# A nanobody against a putative acetyltransferase from Massilia

This site posed a problem of mixed chemistry. Acidic side chains lay among aromatic and aliphatic ones, spread over helices, strands and loops. A binder had to cover the greasy patches while accommodating carboxylates, which are costly to take out of water.

Target sequence: MTVPLQPADSRFAIERATREDQVLLFRMLQFYYFEATQWSGEDLLEDGLFESDPAGVASYCEPDGVDAAWLLKVDGHPAGVVLVELIPFEGGQIRELADLFVMPKYRGLGLAEAATRKIVPGHEGPWLVSVFRKDERALRYWQGAFARLPFRSVQPGPHHALFHQFIINGDVPD

Starting nanobody: QVQLQESGGGLVQAGGSLRLSCAASGNIYSIGRTGWYRQAPGKEREFVAAIMRVGLKIYADSVKGRFTISRDNAKNTVYLQMNSLKPEDTAVYYCASFLDGYWGQGTQVTVSS

Structure prediction before any mutation:
């Protein structure tokens, strides 16, 4: 019996969340919060949820919103989330890849990298990436992604006590 | 411009509780990544707790299980509930926006034995 070999990216759906995705996004973020307890120190509440603001989650689902969420699926199943935020930065604003989470079952397929490539087209910038210093998995992912993805540049961002910070495709004056 | 104002500090006995508030004016997105730091006399400022825009919370090891950070977006306010206070929690507590450098003036917390 021969198992068909399918390219990994043909199995992926990487799409912006819409208003109809609010409950799914809320639940996906609960898994992210759960995994983050390895370094966050957050406790589960008596109702079985990590504290979250449904209206704040819903704001990522607005088509014209400042923030956005991308839902990642593998073979039609929810598999991860990427959050994008527009934040104040050095007197102006910068887009940030604020959160990237992939369910453990779907790791190792190149899903996070495919999502990054779609969300950050190779020459567009600047983008900020902030990685919590204790989140070793996320740091390993980004170091690999910086080495493999066709970014115009990757520079260290400003020092921060809690985060490793990186700027993708920043403008470099001559 | 974002302005941050702390309140709720004071003198409390060991084992007691205080609730600090950080009220923001201006752009709500600046308050979305907010945290608390503290500085005791003669020591460097240290991280206490943070809340991210998405709602993820992060605590320093020294306060896990005793302190809780929360946010009320409608009031533009971040809170730090401090329980089971110890004399070593004595410090000036600062509210800060993490990525754009805005800091409050600080509020004194003194925990007596």
């Amino acid at each position: 019996m021969t198992v068909p070999l399918q390219p990994a990216d043909s199995r992926f759906a990487i799409e912006r969340a819409t208003r109809e995705d609010q409950v799914l996004l809320f639940r996906m973020l609960q898994f992210y919060y759960f995994e983050a307890t390895q370094w966050s120190g957050e406790d589960l509440l008596e109702d079985g949820l990590f504290e979250s603001d449904p209206a704040g989650v819903a704001s990522y689902c607005e088509p014209d919103g400042v923030d956005a969420a991308w839902l990642l699926k593998v073979d039609g199943h929810p598999a991860g989330v990427v959050l994008v935020e527009l934040i104040p930065f050095e007197g102006g604003q910068i887009r940030e890849l604020a959160d990237l989470f992939v369910m453990p079952k779907y790791r190792g397929l190149g899903l996070a990298e495919a999502a990054t490539r779609k969300i950050v087209p190779g020459h567009e910038g600047p983008w900020l990436v902030s990685v919590f210093r204790k989140d070793e998995r996320a740091l390993r992912y980004w170091q690999g992604a910086f080495a493999r993805l066709p970014f115009r540049s990757v520079q260290p961002g400003p020092h921060h006590a809690l985060f490793h910070q990186f700027i993708i495709n920043g403008d470099v004056p001559d | 411009q974002v302005q941050l104002q702390e309140s709720g500090g004071g003198l409390v006995q060991a084992g007691g509780s205080l609730r600090l508030s950080c009220a923001a004016s201006g752009n709500i997105y600046s308050i979305g990544r907010t945290g608390w730091y503290r500085q005791a006399p003669g020591k460097e400022r240290e991280f206490v707790a943070a809340i991210m825009r998405v709602g993820l919370k992060i605590y320093a090891d020294s306060v896990k299980g005793r302190f809780t950070i929360s946010r009320d977006n409608a009031k533009n306010t971040v809170y730090l509930q401090m329980n089971s206070l110890k004399p070593e929690d004595t410090a000036v507590y600062y509210c800060a926006s993490f990525l754009d450098g805005y800091w409050g003036q600080g509020t004194q917390v003194t925990v007596s034995s």

All structures and binding outcomes here were computed, not measured. Residues are numbered sequentially along each chain, not by an antibody scheme, and edits always refer to the binder.

## CDR2 and the target's Ser40 loop

Carrying Y59S, the binder formed a far weaker predicted interaction than the starting design. In CDR2, Tyr59 had made a backbone-to-backbone hydrogen bond with target Ser40 and rested against Gly41 and Glu42. Serine only grazed the target, and binder Arg53 also lost its hydrogen bond to the target's Leu86 backbone. Since a main-chain bond needs no particular side chain, the edit may have acted by shifting the loop.

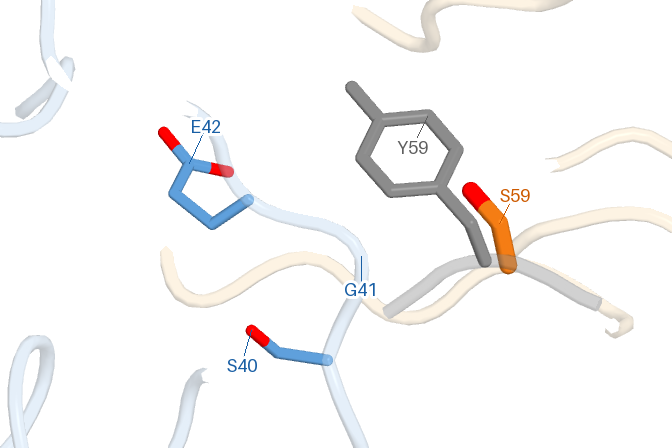
Y59S beside target Ser40, Gly41 and Glu42, with the old side chain gray, the new one orange and target residues blue, as in all close-ups. Only one of the repeated predictions is pictured each time, with dashes for its possible hydrogen bonds; the description keeps to bonds found in a majority of the models.

Incorporating S30N/R53K/L56F reduced predicted affinity. Position 30 made no steady contact in either form. Lys53 kept arginine's salt bridge to target Asp67 and reached Ser59 and Tyr60, while Phe56 traded target Tyr32 for Ala36 and Ser40. Binder Tyr59 lost its backbone bond to target Ser40, a possible cause that could not be pinned on one edit. The starting design remained the best so far.

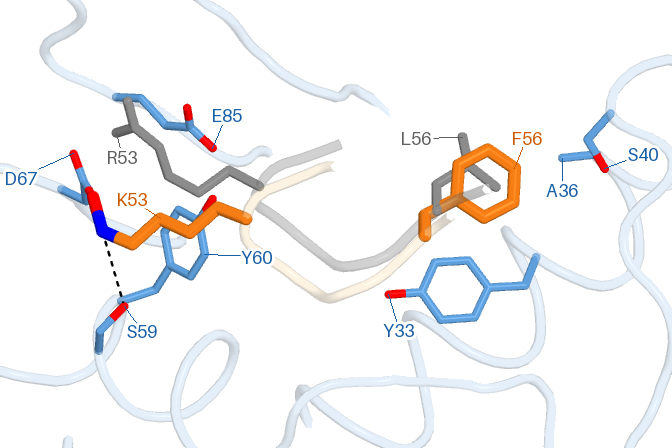
R53K and L56F with target Tyr33, Ala36, Ser40, Ser59, Tyr60, Asp67 and Glu85.

## The target's strands around Glu85 and Ile87

The set R53K/I58V/L99F outperformed the starting design in the predictions and was carried forward. Lys53 retained the salt bridge to target Asp67 but not the bond to the Leu86 backbone. Val58 stayed against target Phe132, which binder Met52 now also touched. In CDR3, Phe99 kept leucine's contact with target Ile87 and extended to Leu128. Fuller hydrophobic packing plausibly helped, though no edit was isolated.

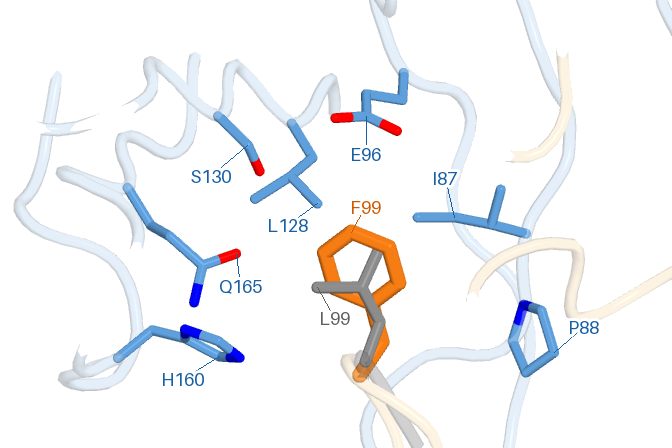
L99F with target Ile87, Pro88, Glu96, Leu128, Ser130, His160 and Gln165.

R33N likely favored complex formation in the model, and this mutant became the best design so far. Arg33 in CDR1 had formed salt bridges with target Glu85 and Glu96, whereas asparagine merely brushed Glu85 and Ile87. Binder Val54 exchanged target Tyr60 for Asp99, and Phe99 left target Leu128. These contacts did not explain the gain; perhaps burying the arginine had cost more than its salt bridges repaid.

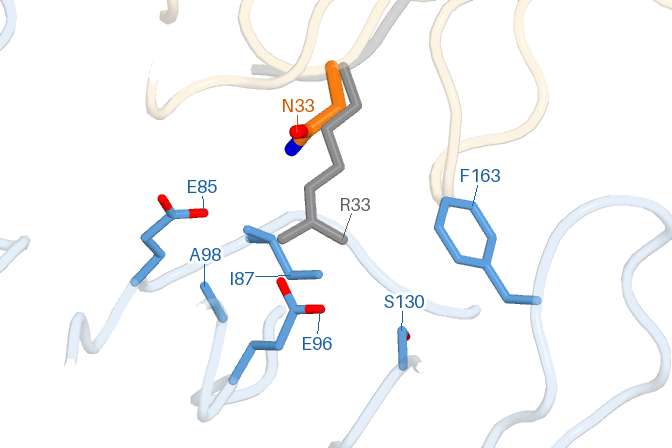
R33N with target Glu85, Ile87, Glu96, Ala98, Ser130 and Phe163.

## The loops flanking the target's strands

With G55S/Y59S/F98I, the predicted interaction roughly matched that of the best design so far, and the edits were not kept. Ser55 settled against target Glu51, and Ile98 traded phenylalanine's packing on target Leu162 for a backbone bond to His160. This time Ser59 preserved the backbone bond to target Ser40. That suggested the bond mattered more than the tyrosine ring, although gains such as a salt bridge from binder Lys57 to target Glu42 could have masked a cost.

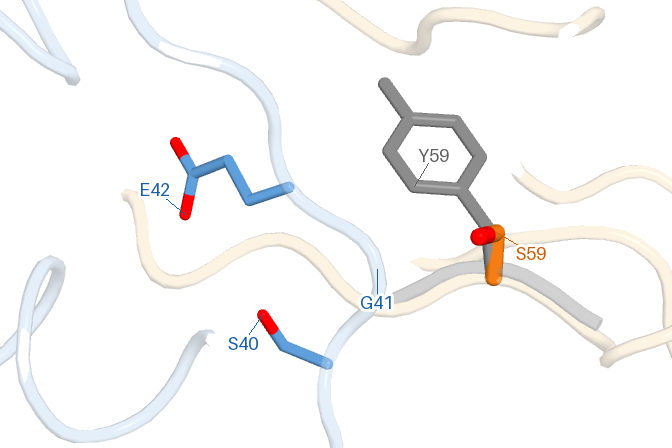
Y59S with target Ser40, Gly41 and Glu42.

Introducing Y29N/Y59G/F99A sharply reduced predicted affinity, so the set was dropped. Position 29 was marginal before and after. Flexible Gly59 lost the backbone bond to target Ser40. Ala99 was too short to replace a ring that by now lay against target Ile87, Ser130 and Phe163. Either loss could have driven the decline.

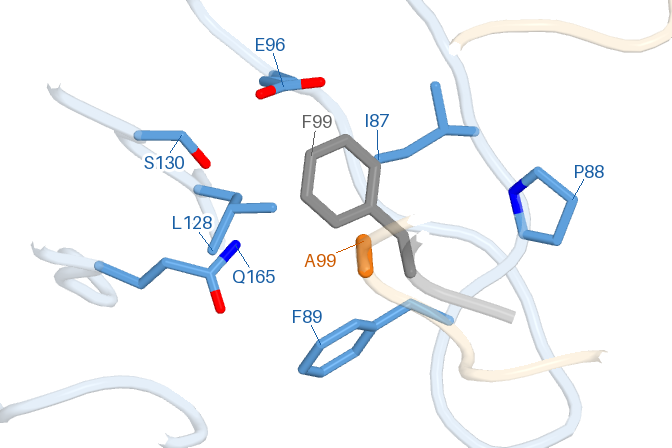
F99A with target Ile87, Pro88, Phe89, Glu96, Leu128, Ser130 and Gln165.

Y29R/G32N/F98L was predicted to outperform the best design so far and replaced it. Tyr29 had hardly reached the target, but arginine formed a salt bridge with Asp67, hydrogen-bonded to the Leu86 backbone and leaned on Pro88. Its long, cationic side chain suited this acidic edge. Asn32, like glycine, made no steady contact. Leu98 kept the packing on target Leu162 and Phe163 and added a backbone bond to His160, while binder Lys53 gained target Ser59 and Tyr60. The credit could not be divided.

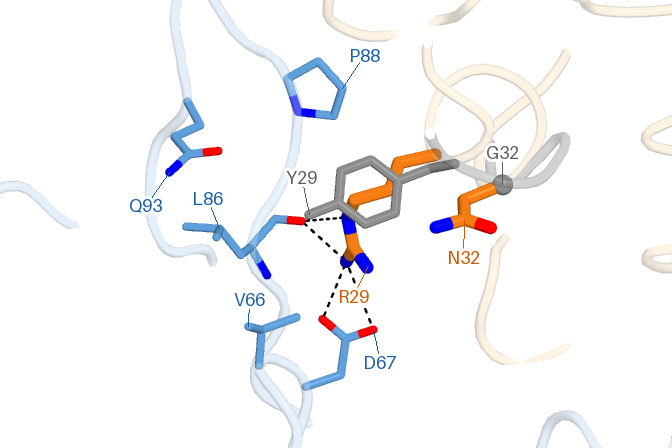
Y29R and G32N with target Val66, Asp67, Leu86, Pro88 and Gln93.

## CDR2, CDR3 and the target's Phe163 patch

M52A/K57L/L98D likely disfavored complex formation, by a large computed margin, and was discarded. Met52 had covered target Phe132 and Phe163, which alanine could not reach. Leu57 stayed beside target Glu42 and Glu51 but had no charge to maintain lysine's salt bridges. Asp98 abandoned target His160, Leu162 and Phe163 for Pro88, consistent with a carboxylate being ill suited to a greasy patch. Any of these changes could have contributed.

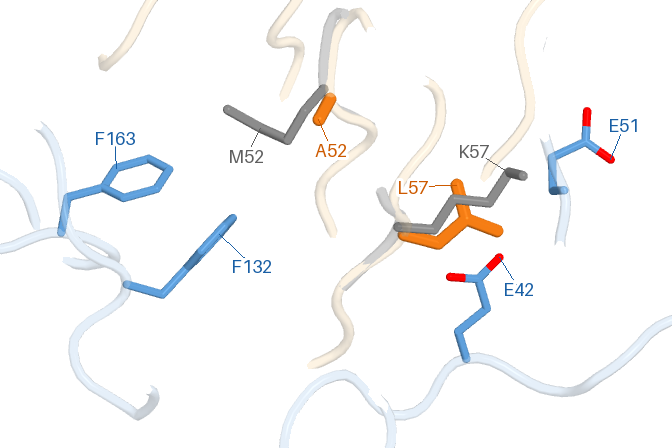
K57L and M52A with target Glu42, Glu51, Phe132 and Phe163.

Carrying L98F/F99Y/D100E, the binder had a weaker modelled interaction than the best design so far, which stayed in place. Phe98 held target Leu162 but lost His160 and Phe163. Tyr99 hydrogen-bonded to target Glu96 and kept Ile87, yet gave up Ser130 and Phe163. Glu100 lay on target Pro88 as aspartate had. The new polar bond apparently did not offset CDR3 leaving Phe163, or binder Lys57 losing its salt bridge to target Glu42.

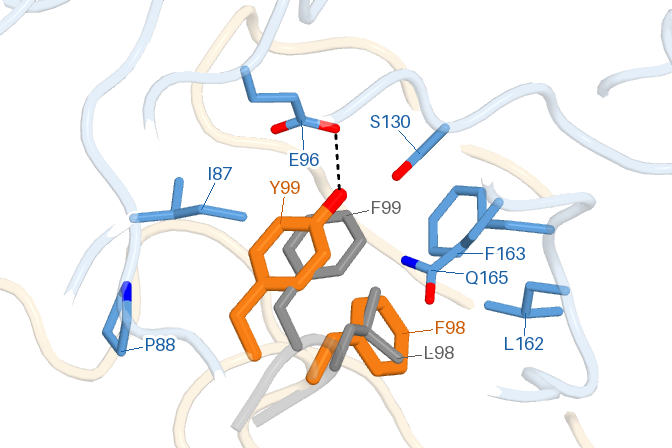
F99Y and L98F with target Ile87, Pro88, Glu96, Ser130, Leu162, Phe163 and Gln165.

## CDR2 along the target's helices and adjoining loop

Incorporating Y59L left predicted affinity about the same, and tyrosine was retained. Leucine lost the packing on target Gly41 and Glu42 but kept the backbone bond to Ser40. Across the variants at position 59, those keeping this bond had held level and those losing it had fallen far, which pointed to main-chain placement as the requirement.

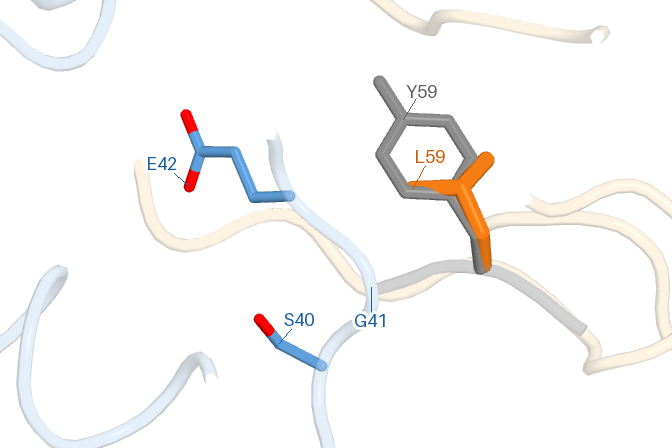
Y59L with target Ser40, Gly41 and Glu42.

The set R29S/L56Y/D100N fell far below the best design so far in the predictions and was not adopted. Ser29 surrendered arginine's salt bridge to target Asp67 and its bond to the Leu86 backbone. Asn100 stayed on target Pro88. Leu56 had been packing only on target Phe132, and tyrosine added Tyr33, Ala36, Trp39 and Ser40, while neighboring binder Lys57 lost its salt bridge to target Glu42. The lost charge pairs, and perhaps crowding by the ring, seemed to outweigh the broader packing.

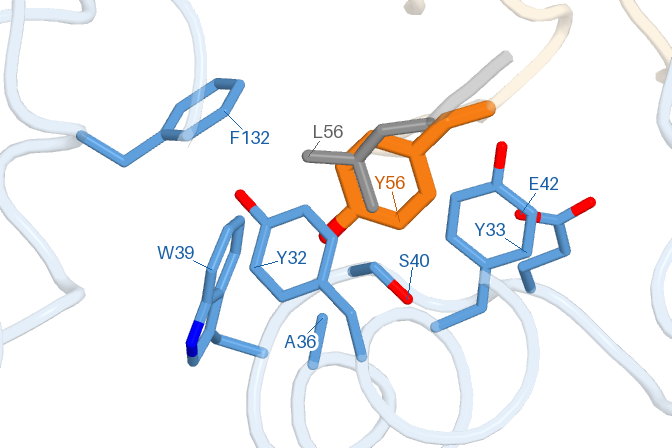
L56Y with target Tyr32, Tyr33, Ala36, Trp39, Ser40, Glu42 and Phe132.

V54S likely left complex formation unaffected in the model and was not kept. Serine gave up valine's packing on target Leu29, Leu83 and Asp99 but preserved the backbone hydrogen bonds to Tyr33 and Tyr60. Binder Leu56 meanwhile gained target Tyr32 and Tyr33. Either the main chain did most of the work at position 54 or its neighbor compensated.

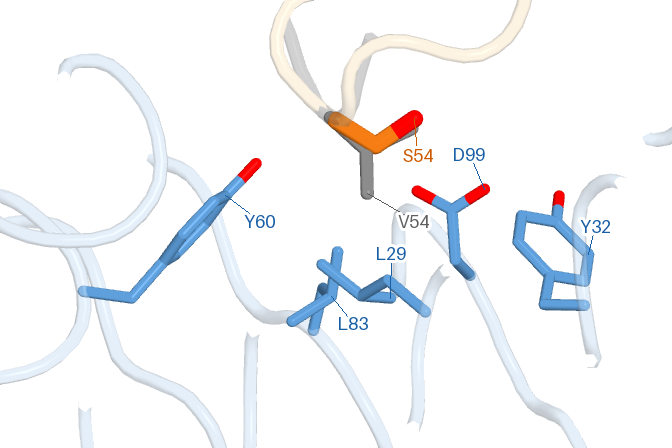
V54S with target Leu29, Tyr32, Tyr60, Leu83 and Asp99.

With K53W/G55K/L56V, the predicted interaction was far weaker than that of the best design so far, and the set was dropped. Neutral, bulky Trp53 lost lysine's links to target Asp67, Ser59 and Tyr60, lying instead against Glu85, Glu96 and Ala98 with a hydrogen bond to Glu96. Lys55 pressed on target Tyr33 and Glu51 without forming a salt bridge, and Val56 moved from target Phe132 to Tyr32 and Trp39. Binder Val54 lost its backbone bond to target Tyr33. Losing the cation at 53 and distorting the loop were both plausible causes.

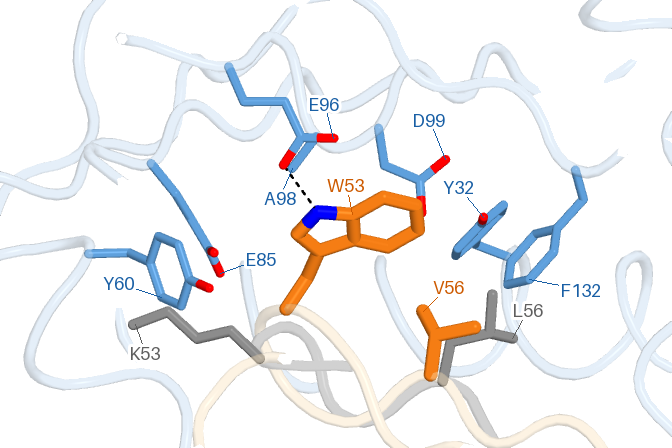
K53W and L56V with target Tyr32, Tyr60, Glu85, Glu96, Ala98, Asp99 and Phe132.

Introducing L56I did not appreciably alter predicted affinity, so leucine stayed. Isoleucine lay against target Tyr32 and Tyr33 instead of Phe132. The two isomers appeared to swap one aromatic neighborhood for another of similar value.

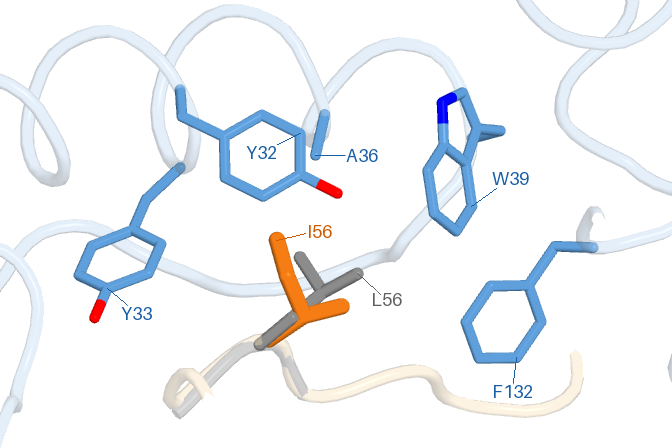
L56I with target Tyr32, Tyr33, Ala36, Trp39 and Phe132.

G55N roughly matched the best design so far in the predictions and was not carried forward. Glycine had only skimmed target Tyr33 and Glu51, and asparagine added equally faint contacts with Glu42 and Gly56. The position seemed to tolerate a small polar group without profiting from it.

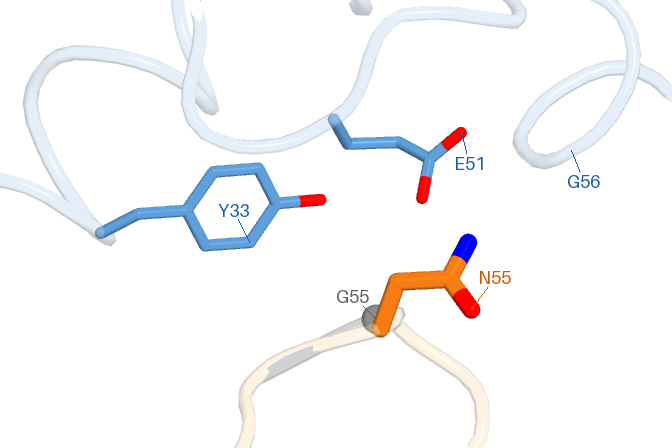
G55N with target Tyr33, Glu51 and Gly56.

## The whole interface

The best design overall carried Y29R/G32N/R33N/R53K/I58V/F98L/L99F. It was predicted to bind far better than the starting nanobody, with a confidently modelled interface.

Final sequence: QVQLQESGGGLVQAGGSLRLSCAASGNIRSINNTGWYRQAPGKEREFVAAIMKVGLKVYADSVKGRFTISRDNAKNTVYLQMNSLKPEDTAVYYCASLFDGYWGQGTQVTVSS

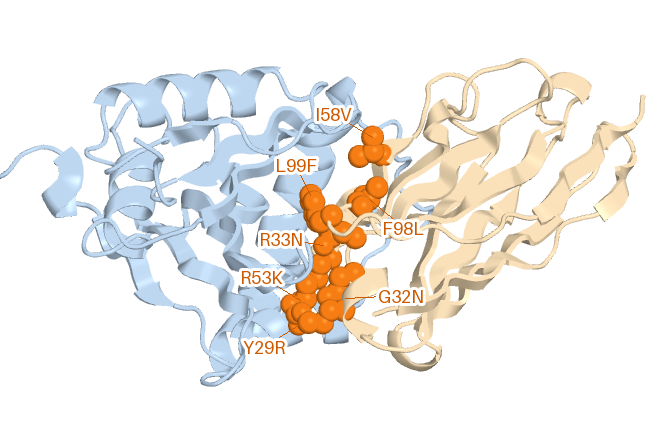
The final complex, with the target pale blue, the binder pale orange and side chains that differ from the start as orange spheres.

The predictions favored cations at particular acidic sites: binder Arg29 and Lys53 at target Asp67, and Lys57 between target Glu42 and Glu51. Not every acid needed a partner, since asparagine did better at position 33 than an arginine paired with target Glu85 and Glu96.

They also favored hydrophobic cover, with binder Met52, Leu98 and Phe99 around target Phe163, Phe99 on target Ile87, and Val58 beside target Phe132. Leucine or isoleucine served at binder position 56. At 59 and 54, backbone hydrogen bonds, to target Ser40 and to Tyr33 and Tyr60 respectively, appeared to matter more than side-chain identity.

The changes to avoid, mostly inferred from combined edits, were those that broke the backbone bond to target Ser40 or removed the cations at binder positions 29, 53 or 57. Mutants with alanine at 52 or 99, aspartate at 98, or an aromatic ring at 56 were also predicted to bind less well.